The starting design was a 74-residue, three-helix minibinder that laid its first two helices against the target, a gene transfer agent family protein from Sphingomonas. All structures and binding outcomes described here were computational predictions, and none came from an experiment.

Target sequence: MATPIGGVRFEAGGRTRSLRFTTNALCMAEEALDKRVIEIATELEMGVGVRTLRTLFWAGGDDQQATMAQVGDLIDEIGVRKATELALDAFAAAFPVTEGKGGGEANPQ

Starting design: SEREERAREQLKALVGLFRRIRAKRSKESFEAALEYFLEYVEEIVERNFKGDERRIYARIFKDALREAYREALQ

Here is the predicted structure of the unmutated complex.
């Protein structure tokens, strides 16, 4: 699916990849950055630095075995500007999935 | 001040982020997002401004969010 639920797809490294902020991915990002999701997304919209972007691609990426160095290489290939837009689109697809709702009555559509 | 300038940039970014959500959501989810974003505007304003500026910036940015919401319903 394009985005089966709340994520985005993109081409990199010769294959289709995905970035998706599931509840677990959001928890990982909030813990790593010590910030709430809305703060992270707002700062990303402001054009925040590469550490935040790498953390988000690590947390929501489709290769959970990737090292931070490998995630950084992926961002280098995509480009910081495009990677930022992908992350913002993935956040937009995930809101308001949100604080206190773990996907209970998820509606597959 | 630098703190206030950063807060204004955060508020602008928050409205921009809200507009992105419009393209991805059902009407019901979009209403829930609006309420969440309105609450965050108050939090930013209360932490970063004083006196009349709190009321002014809260009004400006809440109105911007509500306008974005109304535009999405068209």
């Amino acid at each position: 699916m394009a985005t089966p639920i709340g994520g985005v797809r993109f081409e990199a490294g010769g294959r289709t990849r995905s970035l998706r902020f599931t509840t677990n991915a959001l928890c990982m990002a909030e813990e790593a950055l010590d910030k709430r999701v809305i703060e992270i997304a707002t700062e990303l919209e402001m054009g925040v630095g590469v550490r935040t972007l790498r953390t988000l691609f690590w947390a929501g990426g489709d290769d959970q075995q990737a090292t931070m160095a490998q995630v950084g290489d992926l961002i280098d290939e995509i480009g910081v500007r495009k990677a930022t837009e992908l992350a913002l689109d993935a956040f937009a697809a995930a809101f308001p999935v949100t604080e206190g709702k773990g996907g209970g009555e998820a509606n597959p559509q | 001040s630098e703190r206030e300038e950063r807060a204004r940039e955060q508020l602008k970014a928050l409205v921009g982020l809200f507009r992105r959500i419009r393209a991805k959501r059902s009407k019901e989810s979009f209403e829930a997002a609006l309420e969440y974003f309105l609450e965050y505007v108050e939090e930013i304003v209360e932490r970063n401004f004083k006196g009349d500026e709190r009321r002014i910036y809260a009004r400006i940015f809440k109105d911007a969010l509500r306008e974005a919401y109304r535009e999405a319903l068209q």

On the binder's first helix, Gln10, Ala13, Leu14 and Leu17 rested on target Met46, Glu45, Ile38 and Ala41, respectively. Binder Arg20 formed salt bridges with target Glu45, Glu85 and Asp89, while Ile21 lay against target Ala92 and Phe95. From the following loop, Arg25 hydrogen-bonded to the target backbone at Ala92, Ala93 and Phe95. On the second helix, Tyr36, Phe37 and Tyr40 gathered around target Ile38, and Glu43 paired with target Arg36. Each subsequent design added mutations to the running best and was compared with it.

The first design combined R25Q and E43Q and was predicted to impair binding. Binder Gln25 lost the arginine's backbone hydrogen bonds, Gln43 reduced the salt bridge with target Arg36 to a hydrogen bond, and the pose shifted. Either loss could have contributed, and the starting design remained the running best.

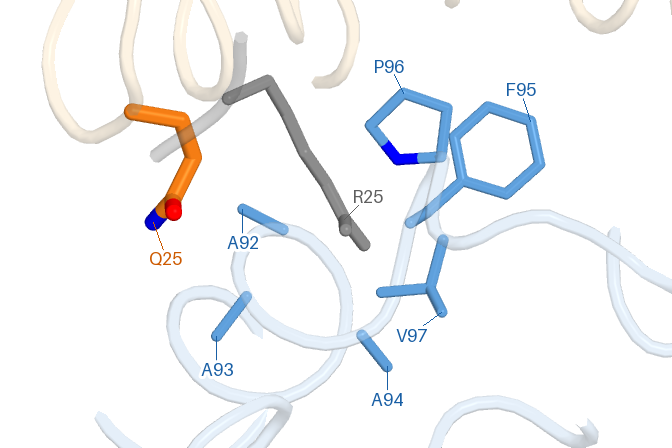
R25Q beside target Ala92 to Val97, with the old side chain in gray, the new one in orange and target residues in blue. Throughout, dashed lines are the polar contacts of just the one model drawn; only those that persist from model to model count as bonds in the text.

Q10Y with R70E underperformed in silico. Binder Tyr10 kept the contact with target Met46 and added Thr42, while position 70 on the third helix made no lasting target contact in either form. The contacts did not explain the decline.

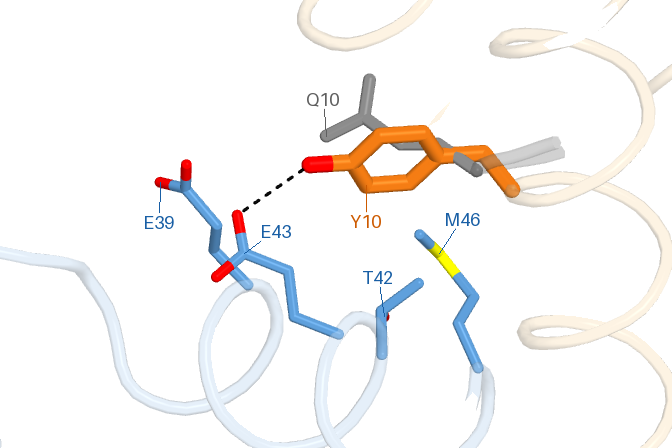
Q10Y near target Thr42 and Met46.

L17F and A23R together were expected to enhance affinity and became the running best. Where binder Leu17 had touched only target Ala41, Phe17 also reached Leu88, Phe91, Ala92 and Phe95. Arg23 made no steady contact, so the likelier cause was the larger ring filling a hydrophobic hollow between target helices, although neither mutation was tested alone.

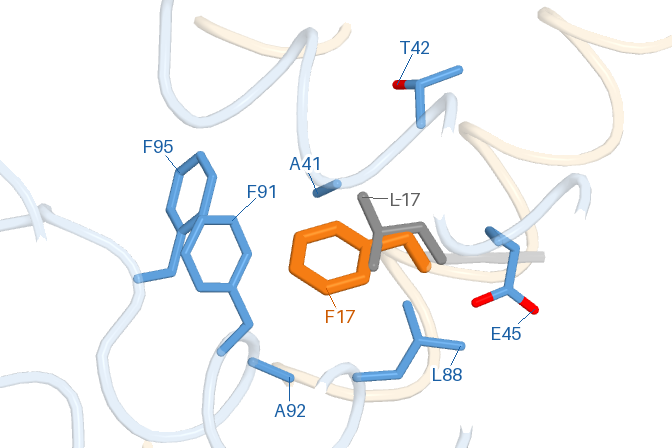
L17F among target Ala41, Leu88, Phe91, Ala92 and Phe95.

A design carrying E9D, F17Y, R25E and Y36T was far less likely to bind, by the model, which could not place it reliably. Binder Tyr17 brought a hydroxyl to a largely nonpolar site, Glu25 could not donate the arginine's hydrogen bonds, and Thr36 removed a ring from target Ile38 and Phe95. Asp9 shortened a marginal residue. The damage could not be assigned to any one mutation.

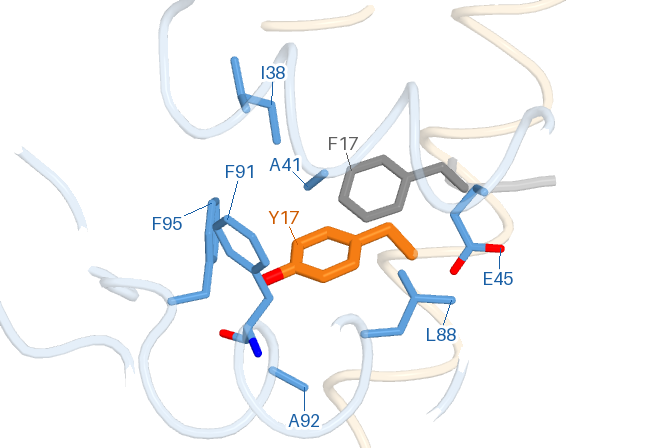
F17Y with target Ile38, Ala41, Leu88, Phe91 and Phe95.

G16N, R20M, A33I and F37I were computed to be strongly unfavorable and gave no dependable pose. Binder positions 16 and 33 had only grazed the target. More plausibly, the cost lay in uncharged Met20, which could not pair with target Glu45, Glu85 and Asp89, or in removing the Phe37 ring from target Ile38 and Phe95.

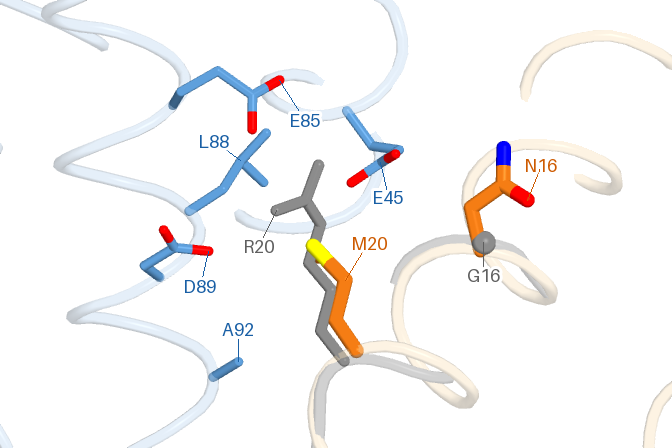
R20M and G16N, laid onto the earlier pose, near target Glu45, Glu85 and Asp89.

Pairing L14E with E43R was expected to reduce affinity sharply, and the binder's placement became uncertain. In the earlier pose, binder Glu14 would have put a charge against hydrophobic target Ile38, and Arg43 would have faced target Arg36 with a like charge. Both were plausible liabilities.

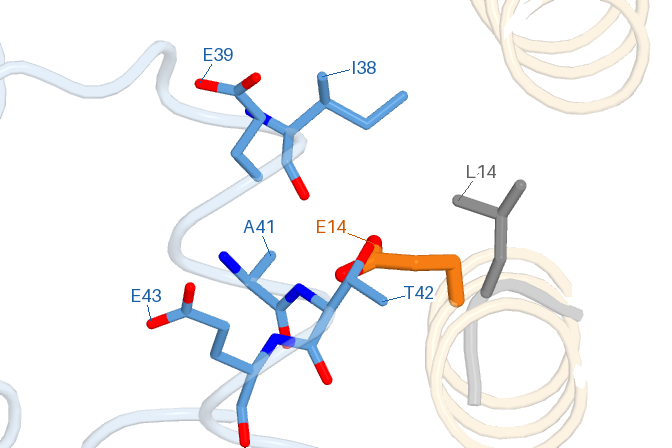
L14E, laid onto the earlier pose, near target Ile38, Glu39 and Thr42.

R25Q with S26P left predicted binding essentially unchanged and was not carried forward. This time binder Gln25 hydrogen-bonded to the backbone of target Ala92, Ala93 and Phe95, while Pro26 stayed clear of the target. In this setting, position 25 seemed to need a hydrogen-bond donor more than a positive charge.

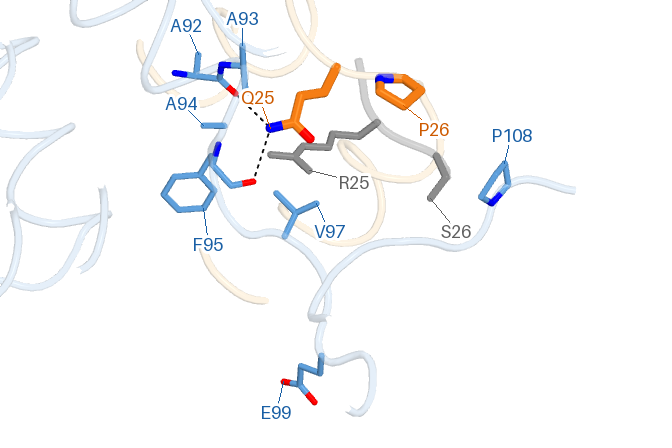
R25Q and S26P beside target Ala92, Ala93 and Phe95.

The combination of I21L, K24H, Y36D and L65M outperformed in silico and became the running best. Binder His24 hydrogen-bonded to target Asp89 and lay against Ala92 and Ala93, where lysine had touched only Ala93. Asp36 traded packing on target Ile38 and Phe95 for hydrogen bonds to Thr98. Leu21 kept its predecessor's partners, and Met65 made no steady contact. The pose also shifted, bringing binder Ala13 and Leu14 onto target Thr42 and Tyr40 onto target Phe95, so the gain could be credited only to the set.

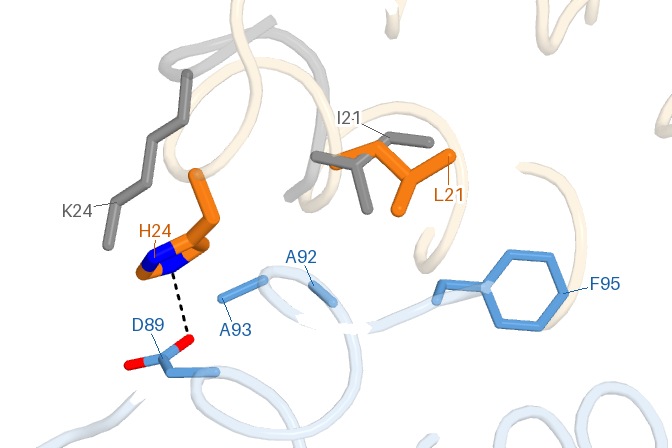
K24H and I21L, with the old binder laid onto the new pose, near target Asp89, Ala92, Ala93 and Phe95.

L21V and Y40V were predicted to impair binding severely. The binder's valines still touched target Ala92 and Ile38, respectively, but neither reached Phe95. The shorter side chains probably left that ring poorly covered.

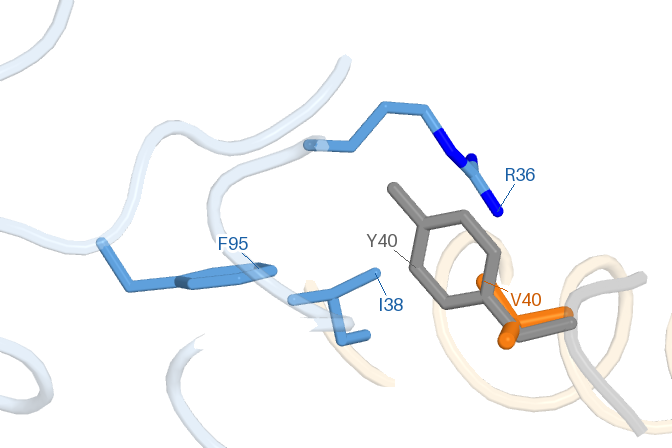
Y40V with target Arg36, Ile38 and Phe95.

With A13M and F17L, the binder was much less likely to bind, by the model. Binder Leu17 retained target Phe91, Ala92 and Phe95 but lost Ile38, Ala41, Glu45 and Leu88. Met13 reached toward target Ile38 and Ala41, and the pose shifted, pulling binder Leu14 off target Ile38. Added bulk at position 13 apparently could not replace the ring at 17.

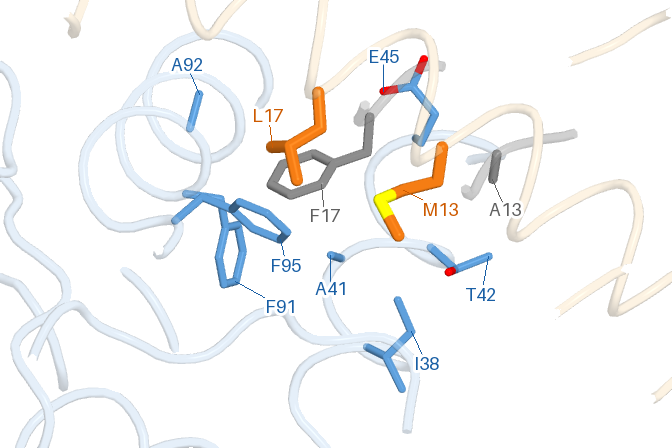
F17L and A13M among target Ile38, Ala41, Glu45, Phe91 and Phe95.

R20G with E28D was computed to be highly unfavorable. Binder Gly20 gave up the salt bridges to target Glu45, Glu85 and Asp89, along with packing on Leu88 and Ala92; glycine also tends to destabilize helices. Position 28 had no steady target contact before or after, which made the missing arginine the probable cause.

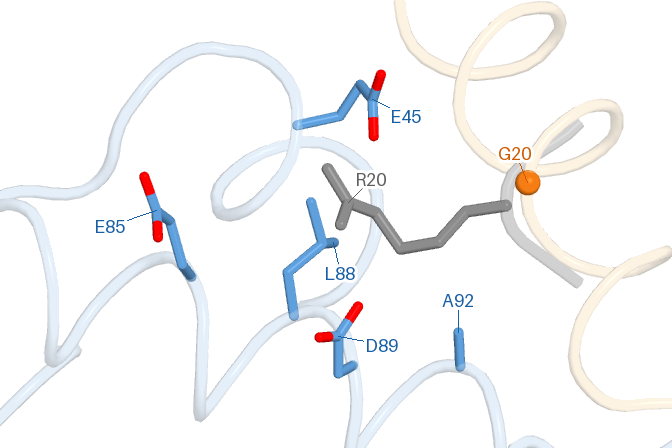
R20G facing target Glu45, Glu85, Leu88 and Asp89.

A design with A13L and E35H underperformed in silico by a wide margin. Binder Leu13 kept target Glu45 and Met46 but lost Thr42, while Gln10 left target Met46 and Leu21 left target Phe95. Position 35 only brushed target Lys101 in either form. As with methionine, a larger residue at 13 may have kept the helix from seating closely.

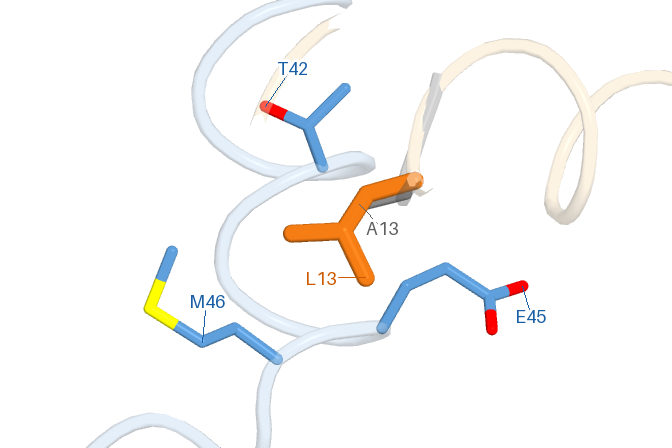
A13L against target Thr42, Glu45 and Met46.

L21F and R47Y were expected to reduce affinity. Binder Phe21 touched target Ala92 and Phe95, as leucine had, and Tyr47 removed a positive charge from the vicinity of target Arg36. Neither change in contacts accounted for the result.

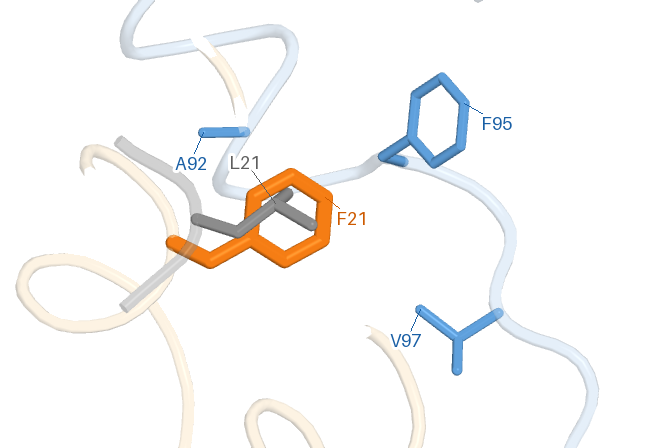
L21F near target Ala92, Phe95 and Val97.

F37I together with E43I was predicted to impair binding. Binder Ile37 held target Ile38 but lost Phe95, as did neighboring Tyr40, and Ile43 could not form the salt bridge with target Arg36. New contacts from binder Ala32 and Ala33 apparently did not compensate.

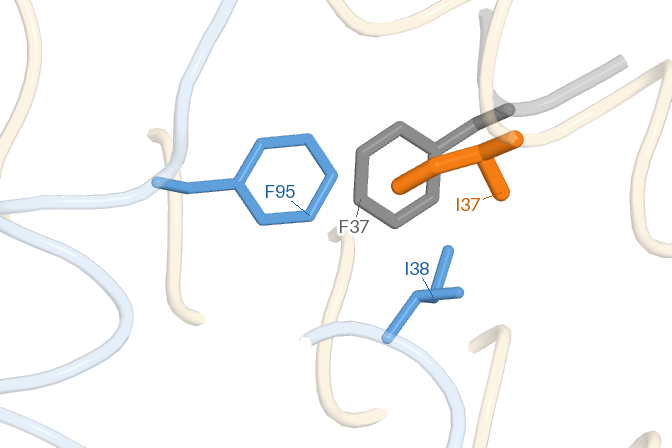
F37I with target Ile38 and Phe95.

F17L, R25Q, D36E and F37A were together computed to be very unfavorable, and no trustworthy pose emerged. The binder lost both phenylalanines that had touched target Ile38 and Phe95, which probably mattered most. Gln25 had been tolerated once before, whereas the effect of lengthening Asp36 beside target Thr98 remained unknown.

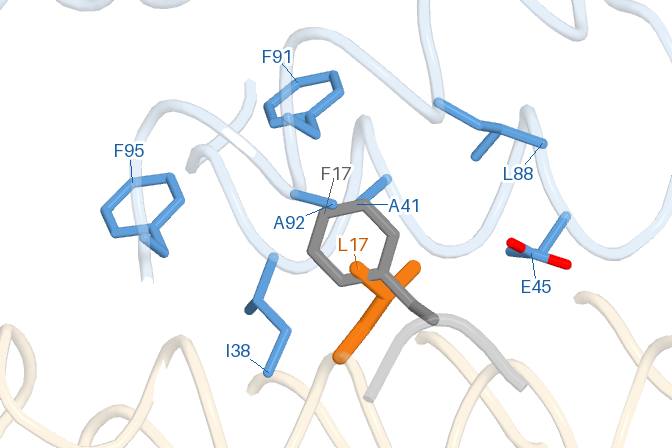
F17L with target Ile38, Ala41, Leu88, Phe91 and Phe95.

E28Q with Y40L made the binder less likely to bind, by the model. Binder position 28 stayed out of the interface. Leu40, like valine before it, touched target Ile38 but not Phe95, and Gln10 lost target Met46. An aliphatic side chain seemed to lack the tyrosine's reach.

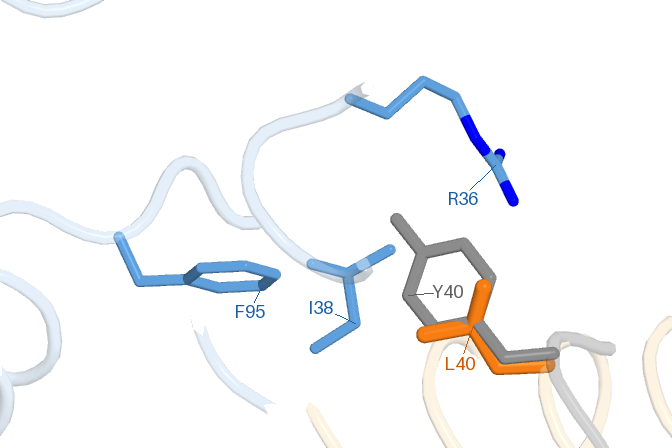
Y40L with target Arg36, Ile38 and Phe95.

The set L14S, R20W, F37V and E43D was expected to reduce affinity greatly. The binder adopted a different pose, with Ser14 hydrogen-bonded to target Glu45, Trp20 against target Phe95 and Val37 on target Ile38. The salt bridges from binder positions 20 and 43 were gone, suggesting that too few anchors remained to hold the earlier arrangement.

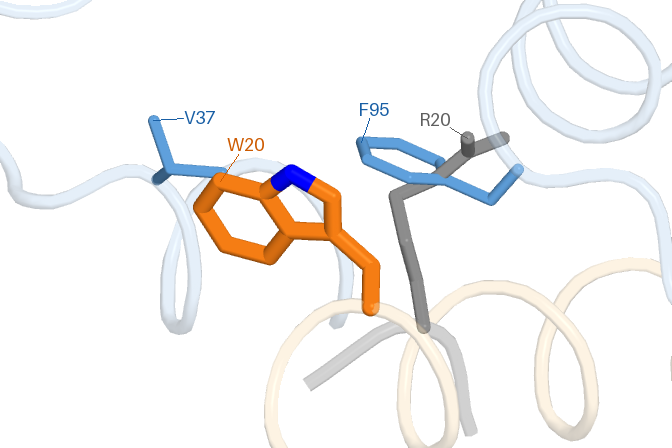
R20W, with the old binder laid onto the new pose, near target Val37 and Phe95.

L21W with F37I underperformed badly in silico. Binder Trp21 kept target Phe95 but lost Ala92, Ile37 made no lasting contact, and Phe17 came away from target Leu88. The bulky indole may have propped the interface open while the smaller residue at 37 left a gap.

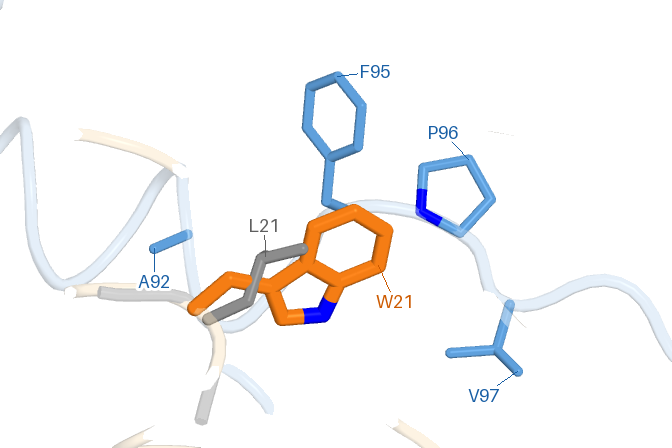
L21W near target Ala92, Phe95, Pro96 and Val97.

G16R and S29R were predicted to improve binding and were carried forward. Both binder positions had previously made only glancing contact. Arg16 formed a salt bridge with target Glu45 and a hydrogen bond to its backbone, while Arg29 lay along target Val97 and paired with Glu105. The long, positive side chains probably suited these acidic edges of the site, although their contributions were not separated. Binder Tyr40 meanwhile exchanged target Phe95 for Glu39 and Thr42, so its contact with Phe95 was not indispensable.

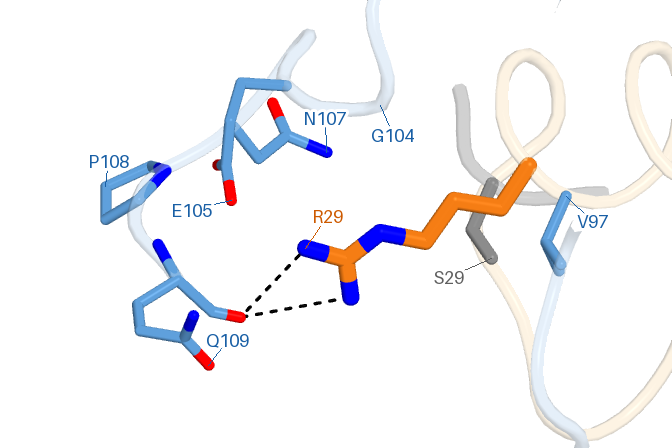
S29R near target Val97 and Glu105.

This design was the overall best, carrying G16R, L17F, I21L, A23R, K24H, S29R, Y36D and L65M. It had a confidently modelled interface and was predicted to bind far better than the start.

Final design: SEREERAREQLKALVRFFRRLRRHRSKERFEAALEDFLEYVEEIVERNFKGDERRIYARIFKDAMREAYREALQ

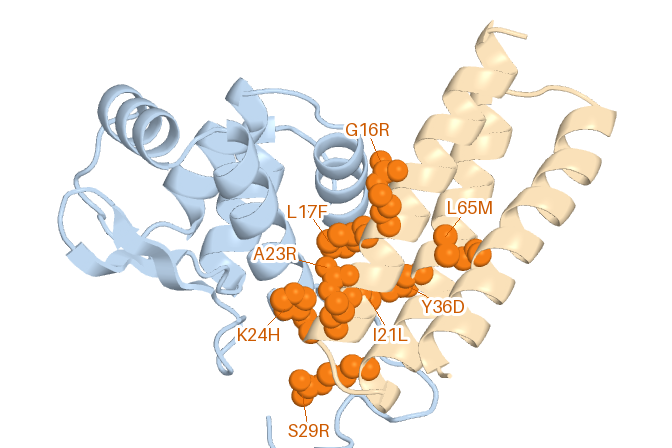
The whole final complex, with the target in pale blue, the binder in pale orange and side chains that differ from the start as orange spheres.

Taken together, the predictions favored a closely fitted hydrophobic center. Binder Phe17 occupied the hollow lined by target Ala41, Leu88, Phe91, Ala92 and Phe95, with a medium-sized leucine beside it at 21. Leu14 and the aromatic Phe37 and Tyr40 covered target Ile38, and a small alanine at 13 sat close to target Thr42, Glu45 and Met46.

Around this center, the predictions favored complementary polar groups: binder Arg20 for target Glu45, Glu85 and Asp89, Arg16 for target Glu45, Arg29 for target Glu105, and Glu43 for target Arg36. His24 suited target Asp89, and position 25 appeared to need a donor for the target backbone near Phe95. Binder Asp36 arrived in an improved design, but its bonds to target Thr98 were not among the final contacts.

The changes to avoid, all inferred from mutations made in combination, were replacing the aromatic residues at binder positions 17, 37 or 40, enlarging Ala13, making Leu21 smaller or bulkier, putting a polar residue at 14, and removing or reversing the charge at 20 or 43.